# Mutations in a helical minibinder designed against MJ0807

A tyrosine stands out from the strands of MJ0807, a putative lyase from Methanocaldococcus jannaschii. With nearby valines it forms a hydrophobic patch among charged side chains, and this is the site addressed by a 73-residue minibinder. All structures described here, and every gain, loss or lack of change, are computed rather than measured.

Target sequence: MQKTKLRLIFMIIYKEIAKLNKTFPLLNEEKILLGTDGSVTNILEILFEGECRVETINQKIVANTNYREVILKVNNIPLVYAVSKTPFKNIEEENLREEIKRDLLSADIPIGKIIRKHNLETRREIKYIGIAEIDDYLKSLLKTNYSRLPKRTYNIIYKNKVLMEITEIFAVRGKLVKNTYSID

Starting binder sequence: ESPAEREFREALEASKQGVRDSRANWQDARRRGASPGAQEAARAEYISMQHFAPQMPRYVRMMNKQDRELRAQ

Co-folded model of the target and the binder:
């Protein structure tokens, strides 16, 4: 029953990225970030050779749902703007629910770390891949002059319910440092 | 009404209701003569909700792929 329902909404990731690339030429690192079902923070650490840190800009629980706005930085370079929604009603285990709530509220902690800390069996379901228009607020936070940047929205599914919905805007364009040995 | 439009409307209404409820709770604490600590906690919650609520449209629009796709045409 549940598998059949999920198959009706399946997205073929490489086709969606190729479609977007026809109208908005993407860098290879942007394609990888848009399409990954793994750790965005790990990819950023590899690319920028440093520890990824989360800066929480704003966070509030409203009607038993946490809304969180963050910037991901490596070496003090802002690389990702993210907004997340965590509906606590979808976490049936009371102890787990309270611990996740505590993790979200008490620390600048990446979502992937919370999942690993609690040993959760989750999957990611990409809902949307596209382009965000970047206003002055986001340009300031992301330290970018680009008016359009790649964006994705995905769900983290736990026990067939949406644990969290996350939207990420990737501002890696033009920020990779050239290697001194890349000359030929 | 699409599912995305419903989500937008419900999130926006929840934030507005949060402001109203926190304001009413603070007013009630004052009327009842609750302790100064209880009154200040209720006031702080109202102010916190009041500062947060204007941001909800940004968060919901950011997550609503339908609105962005329509504009991209």

The tyrosine is target Tyr67. In the starting model, Phe52 and Met56 of the binder's second helix lie against it and target Val62, while binder Glu7, Glu45 and Arg58 form salt bridges with target Lys85, Lys60 and Asp135, respectively. Each design is made from, and compared with, the parent sequence, meaning the best one so far.

Design 1. M49Y, in helix 2, produces a large increase in predicted affinity. Methionine touches target Lys60 and Val62, whereas tyrosine rests on Lys60 alone. Elsewhere, binder Ala11 reaches target Tyr67, binder Gln55 meets target Tyr137, and binder Tyr59 trades a hydrogen bond to target Asn58 for one to Glu165. Binder Glu7 also no longer sits near the like charge of target Glu165. The gain may reflect these wider adjustments more than the ring itself. M49Y enters the parent sequence.

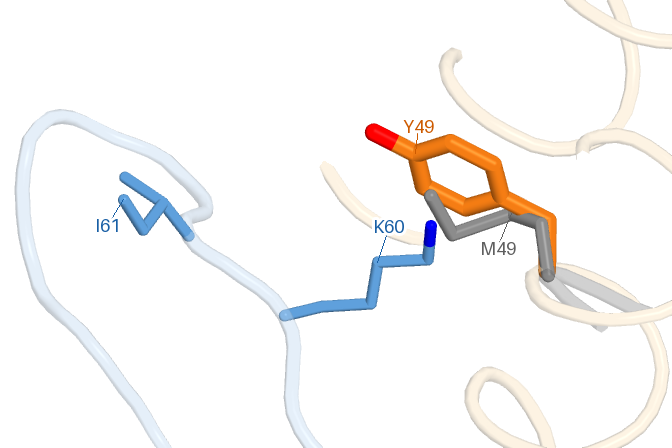
M49Y beside target Lys60 and Ile61, with the old binder laid onto the new pose, the old side chain gray, the new one orange and target residues blue. Throughout, dashed lines are the polar contacts of just the one model drawn; the description keeps to bonds found in a majority of the models.

Design 2. With E69W/L70F, near the end of helix 2, predicted affinity decreases sharply. Both original residues lie against target Tyr128, and binder Glu69 hydrogen-bonds to it. Tryptophan instead contacts target Arg148, phenylalanine finds no lasting partner, and the binder shifts. Losing the hold on Tyr128 is a plausible cause, though the two mutations cannot be separated.

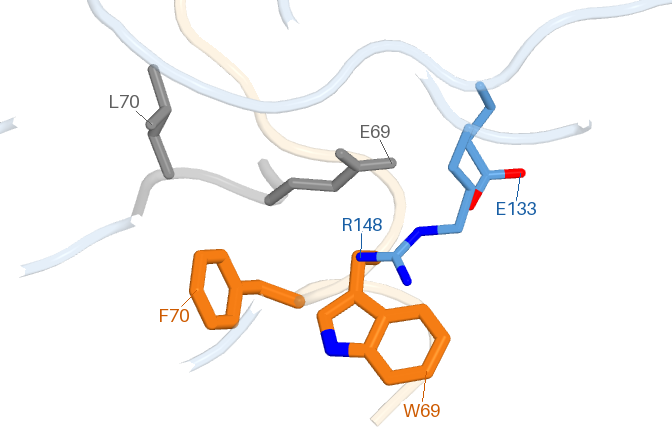
E69W/L70F with target Glu133 and Arg148, the old binder superimposed on the new pose.

Design 3. Q66E, in helix 2, greatly decreases predicted affinity. Glutamine leans on target Tyr128 and hydrogen-bonds to target Lys151 and Thr153. Glutamate has a similar shape, but its side chain is charged and cannot donate a hydrogen bond, which may suit this spot poorly. The mutant cannot be placed reliably on the target, so this explanation is tentative.

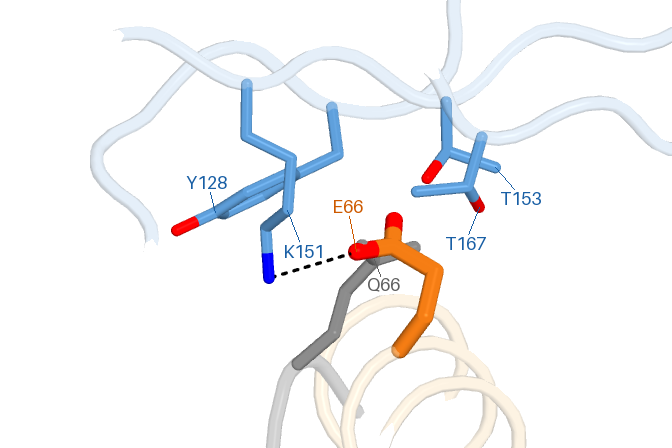
Q66E with target Tyr128, Lys151, Thr153 and Thr167.

Design 4. Q55F, in helix 2, increases predicted affinity. Glutamine touches target Tyr137, whereas phenylalanine lies across target Tyr67, Glu69 and Val83. The ring probably covers this largely nonpolar strand surface better than an amide can. Although binder Ala11 loses its contact with target Tyr67, Q55F joins M49Y in the parent sequence.

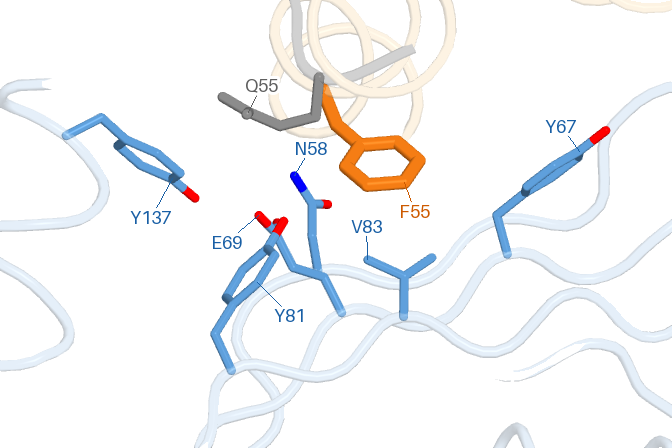
Q55F among target Asn58, Tyr67, Glu69, Tyr81, Val83 and Tyr137.

Design 5. After M63N, in helix 2, predicted affinity decreases. Methionine grazes target Thr153, Glu165 and Thr167, while the shorter, polar asparagine only brushes Glu165. Binder Met62 gains a contact with target Lys151, apparently without compensating. Even light coverage by a long, flexible side chain may be useful here.

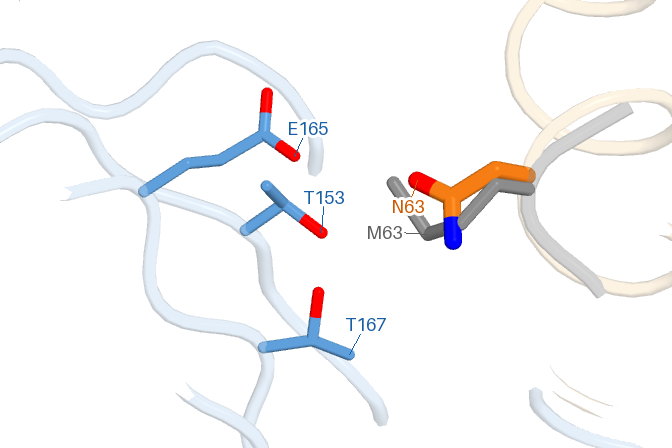
M63N facing target Thr153, Glu165 and Thr167.

Design 6. E7Q, in helix 1, leaves predicted affinity essentially unchanged. The salt bridge to target Lys85 fades to a glancing contact, while binder Leu70 and Gln73 gain backbone hydrogen bonds with target Lys3. Either the charge pair contributes little or the new bonds offset its loss. The parent sequence keeps Glu7.

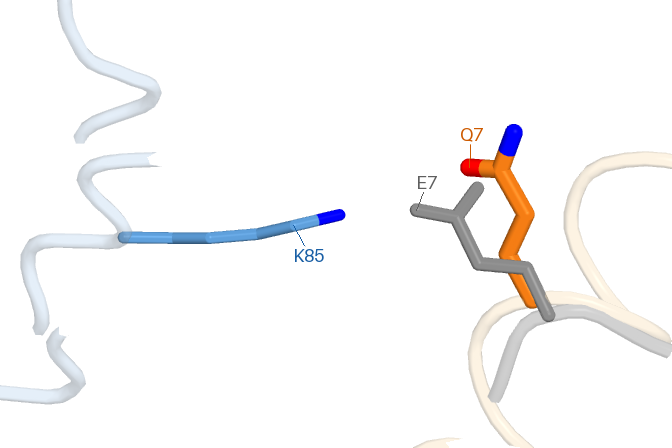
E7Q next to target Lys85.

Design 7. S48D/M62I, both in helix 2, decreases predicted affinity. Aspartate replaces serine's hydrogen bond to target Lys60 with a salt bridge. Binder Met62 skims target Lys151, Thr167 and Ile169, but isoleucine reaches only Lys151, and binder Glu69 stops resting against target Tyr128. Both new residues favor helices less than a residue like methionine does, which may matter, but neither mutation is tested alone.

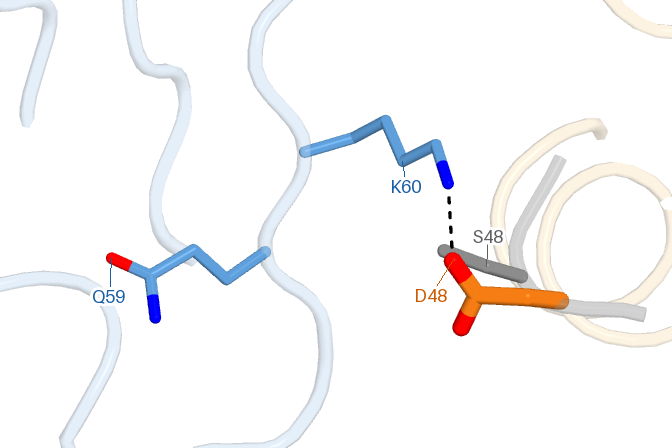
S48D with target Gln59 and Lys60.

Design 8. For Y49M/M63I, predicted affinity decreases. The restored methionine at binder position 49 contacts target Lys60, as tyrosine does. Isoleucine at position 63 keeps faint contacts with target Glu165 and Thr167 but loses Thr153. This resembles design 5 and suggests that methionine's reach helps, although the paired mutation leaves the cause uncertain.

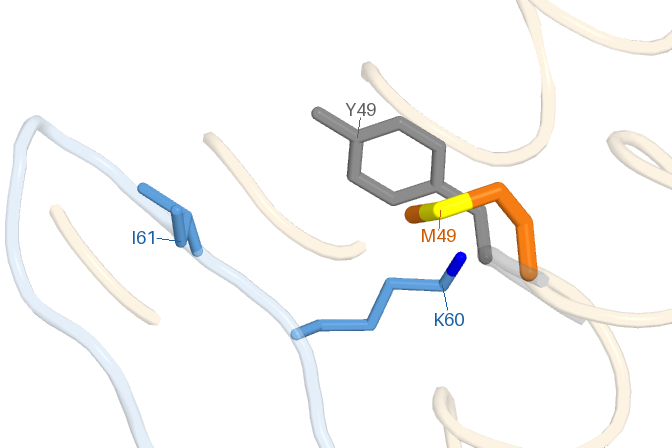
Y49M beside target Lys60 and Ile61.

Design 9. F55K decreases predicted affinity. Lysine forms a salt bridge with target Glu69 and both touches and hydrogen-bonds to target Tyr137, but gives up the ring's packing against target Tyr67, Glu69 and Val83. Charged groups must shed water to pair, so the new bonds probably repay less than the lost nonpolar burial.

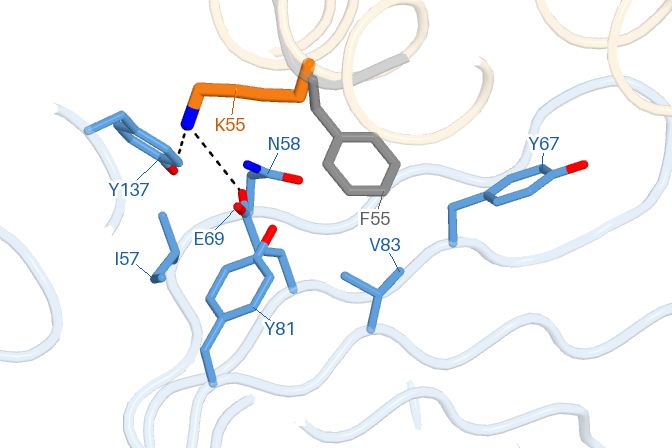
F55K with target residues including Tyr67, Glu69, Val83 and Tyr137.

Design 10. With P54D/P57K, predicted affinity increases. Neither helix 2 position makes a persistent target contact before or after, so direct contacts do not explain the result. Proline lacks the backbone hydrogen used in helical hydrogen bonding, and replacing two may let the helix sit better. In keeping with this, binder Ala11 regains target Tyr67 and binder Phe55 reaches target Asn58. Both mutations pass into the parent sequence, with their separate contributions unknown.

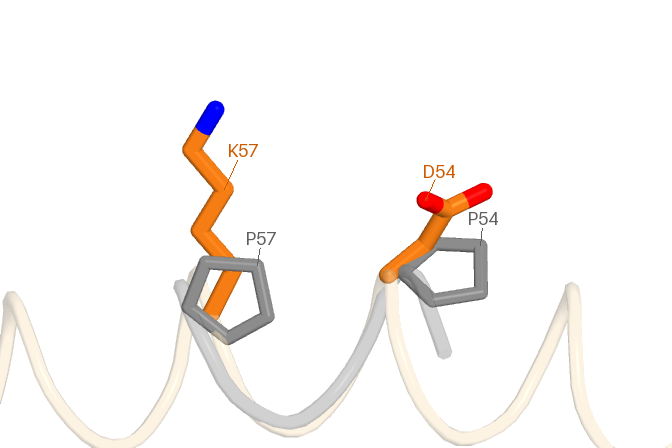
P54D/P57K, with no target residue near enough to draw.

Design 11. Y49M on its own makes no appreciable difference to predicted affinity. Either side chain lies against target Lys60. The large advantage of tyrosine in design 1 thus seems to depend on the surrounding sequence, and M63I becomes the likelier cause of the decrease in design 8. Binder Tyr49 is retained.

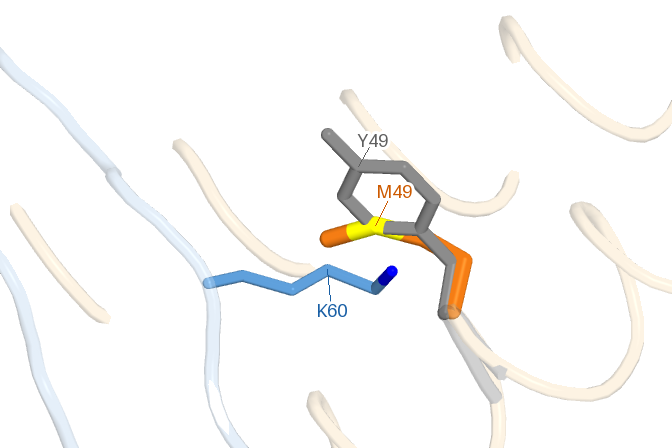
Y49M alongside target Lys60.

Design 12. Y49Q/F55R brings a large decrease in predicted affinity. Glutamine preserves the contact with target Lys60. Arginine still touches target Asn58, pairs with target Glu69 and hydrogen-bonds to target Tyr137, but leaves target Tyr67 and Val83. Binder Ser48 also loses its hydrogen bond to target Lys60. The parallel with F55K points to the missing ring, though Y49Q may add to the cost.

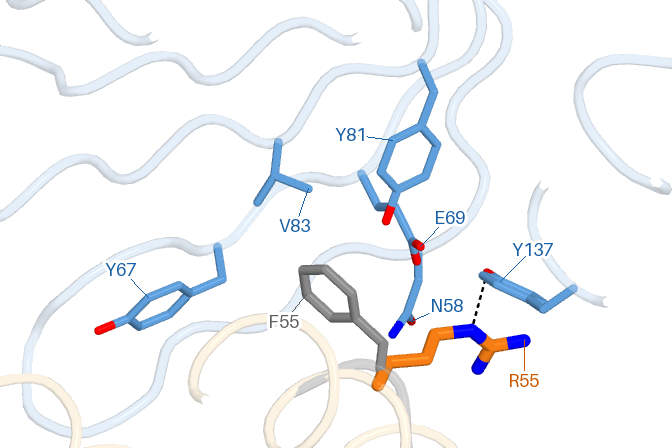
F55R among target Asn58, Tyr67, Glu69, Tyr81, Val83 and Tyr137.

Design 13. With A11V/M63D, predicted affinity decreases slightly. Valine, in helix 1, touches target Tyr67 just as alanine does. Aspartate replaces methionine's light contacts with a negative charge near target Glu165. Repulsion there may be partly offset by the valine or by new contacts, from binder Phe55 to target Arg68 and from binder Tyr59 to target Glu165.

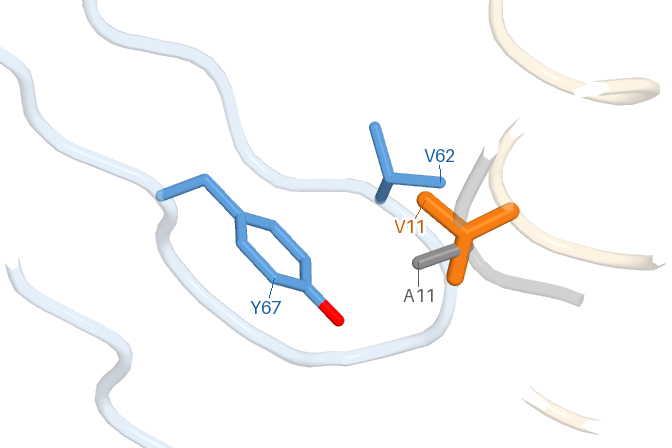
A11V near target Val62 and Tyr67.

Design 14. Y59E, in helix 2, decreases predicted affinity steeply. Tyrosine spans target Tyr67 and Val83, whereas glutamate touches only Val83. Binder Phe52 and Phe55 also lose contact with target Gln59 and Asn58, respectively. Exchanging a ring for a carboxylate on this hydrophobic patch probably loosens the whole aromatic cluster.

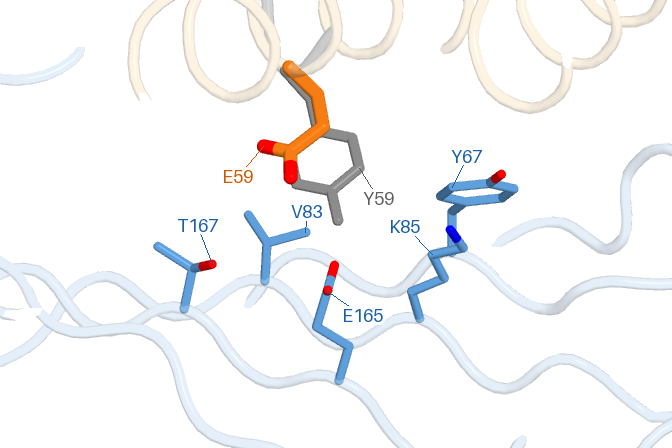
Y59E with target Tyr67, Val83, Lys85, Glu165 and Thr167.

Design 15. M63N/Q66S leads to a decrease in predicted affinity. Asparagine hydrogen-bonds to target Thr167. Serine keeps glutamine's contacts with target Tyr128 and Lys151 but not the bond to Thr153, and binder Leu70 comes away from target Tyr128. Shorter side chains may fill this region less well, but M63N alone already gives a decrease, so serine's share is unclear.

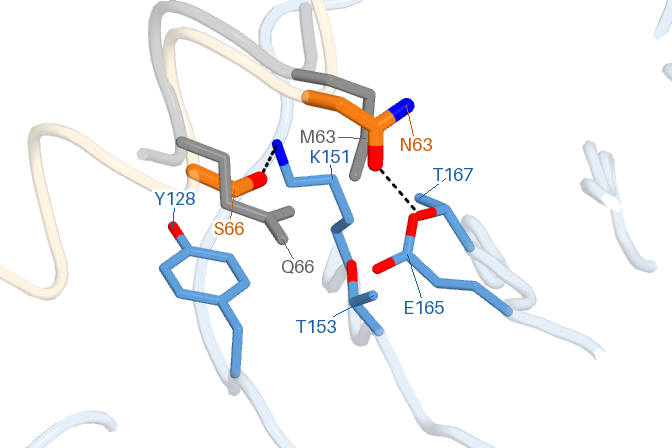
M63N/Q66S with target Tyr128, Lys151, Thr153, Glu165 and Thr167.

Design 16. After L70Y, predicted affinity stays about level. Tyrosine maintains leucine's contact with target Tyr128 and adds one with target Met11. A ring appears to be tolerated here without clear benefit, and the parent sequence keeps leucine.

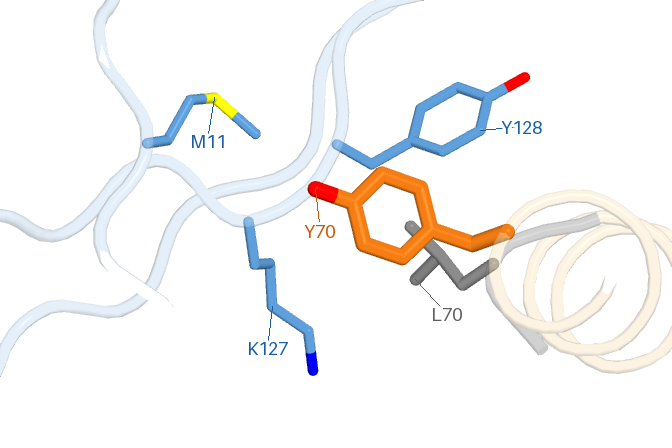
L70Y beside target Met11, Lys127 and Tyr128.

Design 17. E7W/S48D slightly decreases predicted affinity. Tryptophan exchanges the salt bridge to target Lys85 for packing against target Thr65, Lys85, Pro87 and Lys89 and a hydrogen bond to target Tyr67. Aspartate again turns serine's hydrogen bond to target Lys60 into a salt bridge. However, binder Phe55 loses target Tyr67 and binder Arg58 loses its salt bridge to target Asp135, which may outweigh the additions.

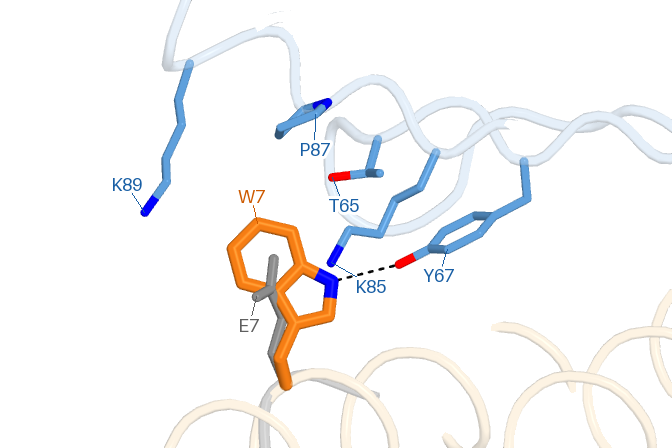
E7W with target Thr65, Tyr67, Lys85, Pro87 and Lys89.

The best overall is design 10, which carries M49Y/P54D/Q55F/P57K. Its predicted affinity is far above that of the starting binder, and its interface is modelled with confidence.

Final binder sequence: ESPAEREFREALEASKQGVRDSRANWQDARRRGASPGAQEAARAEYISYQHFADFMKRYVRMMNKQDRELRAQ

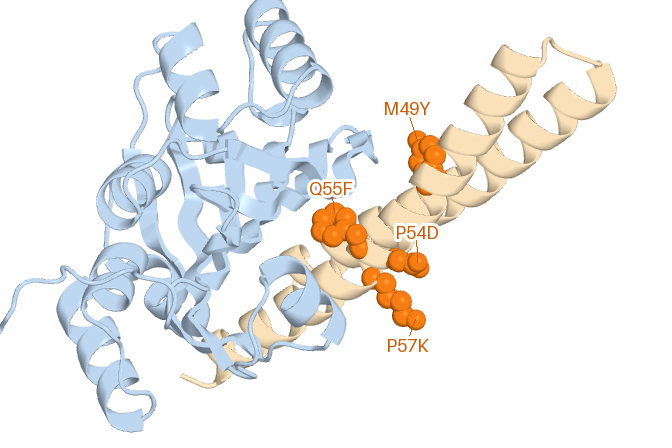
The whole final complex, with the target pale blue, the binder pale orange and side chains that differ from the start as orange spheres.

The predictions favor a helix that lays aromatic side chains over the target's strands. Binder Phe52, Phe55 and Tyr59, supported by Met56 and Ala11, gather around target Tyr67 and between them cover target Val62 and Val83. Farther along, binder Gln66 supplies a neutral amide for target Lys151 and Thr153, and joins binder Glu69 and Leu70 in holding target Tyr128. Methionine is the preferred residue tried at binder position 63, and aspartate and lysine together are favored over prolines at 54 and 57.

At the edges, binder Ser48 and either tyrosine or methionine at 49 meet target Lys60, while binder Arg58 pairs with target Asp135. Binder Glu7 pairs with target Lys85, although glutamine does about as well. The predictions disfavor positive charge in place of the ring at binder position 55, glutamate at 59 or 66, and bulky aromatics at 69 and 70 together, and they do not reward new salt bridges made at the expense of packing around target Tyr67.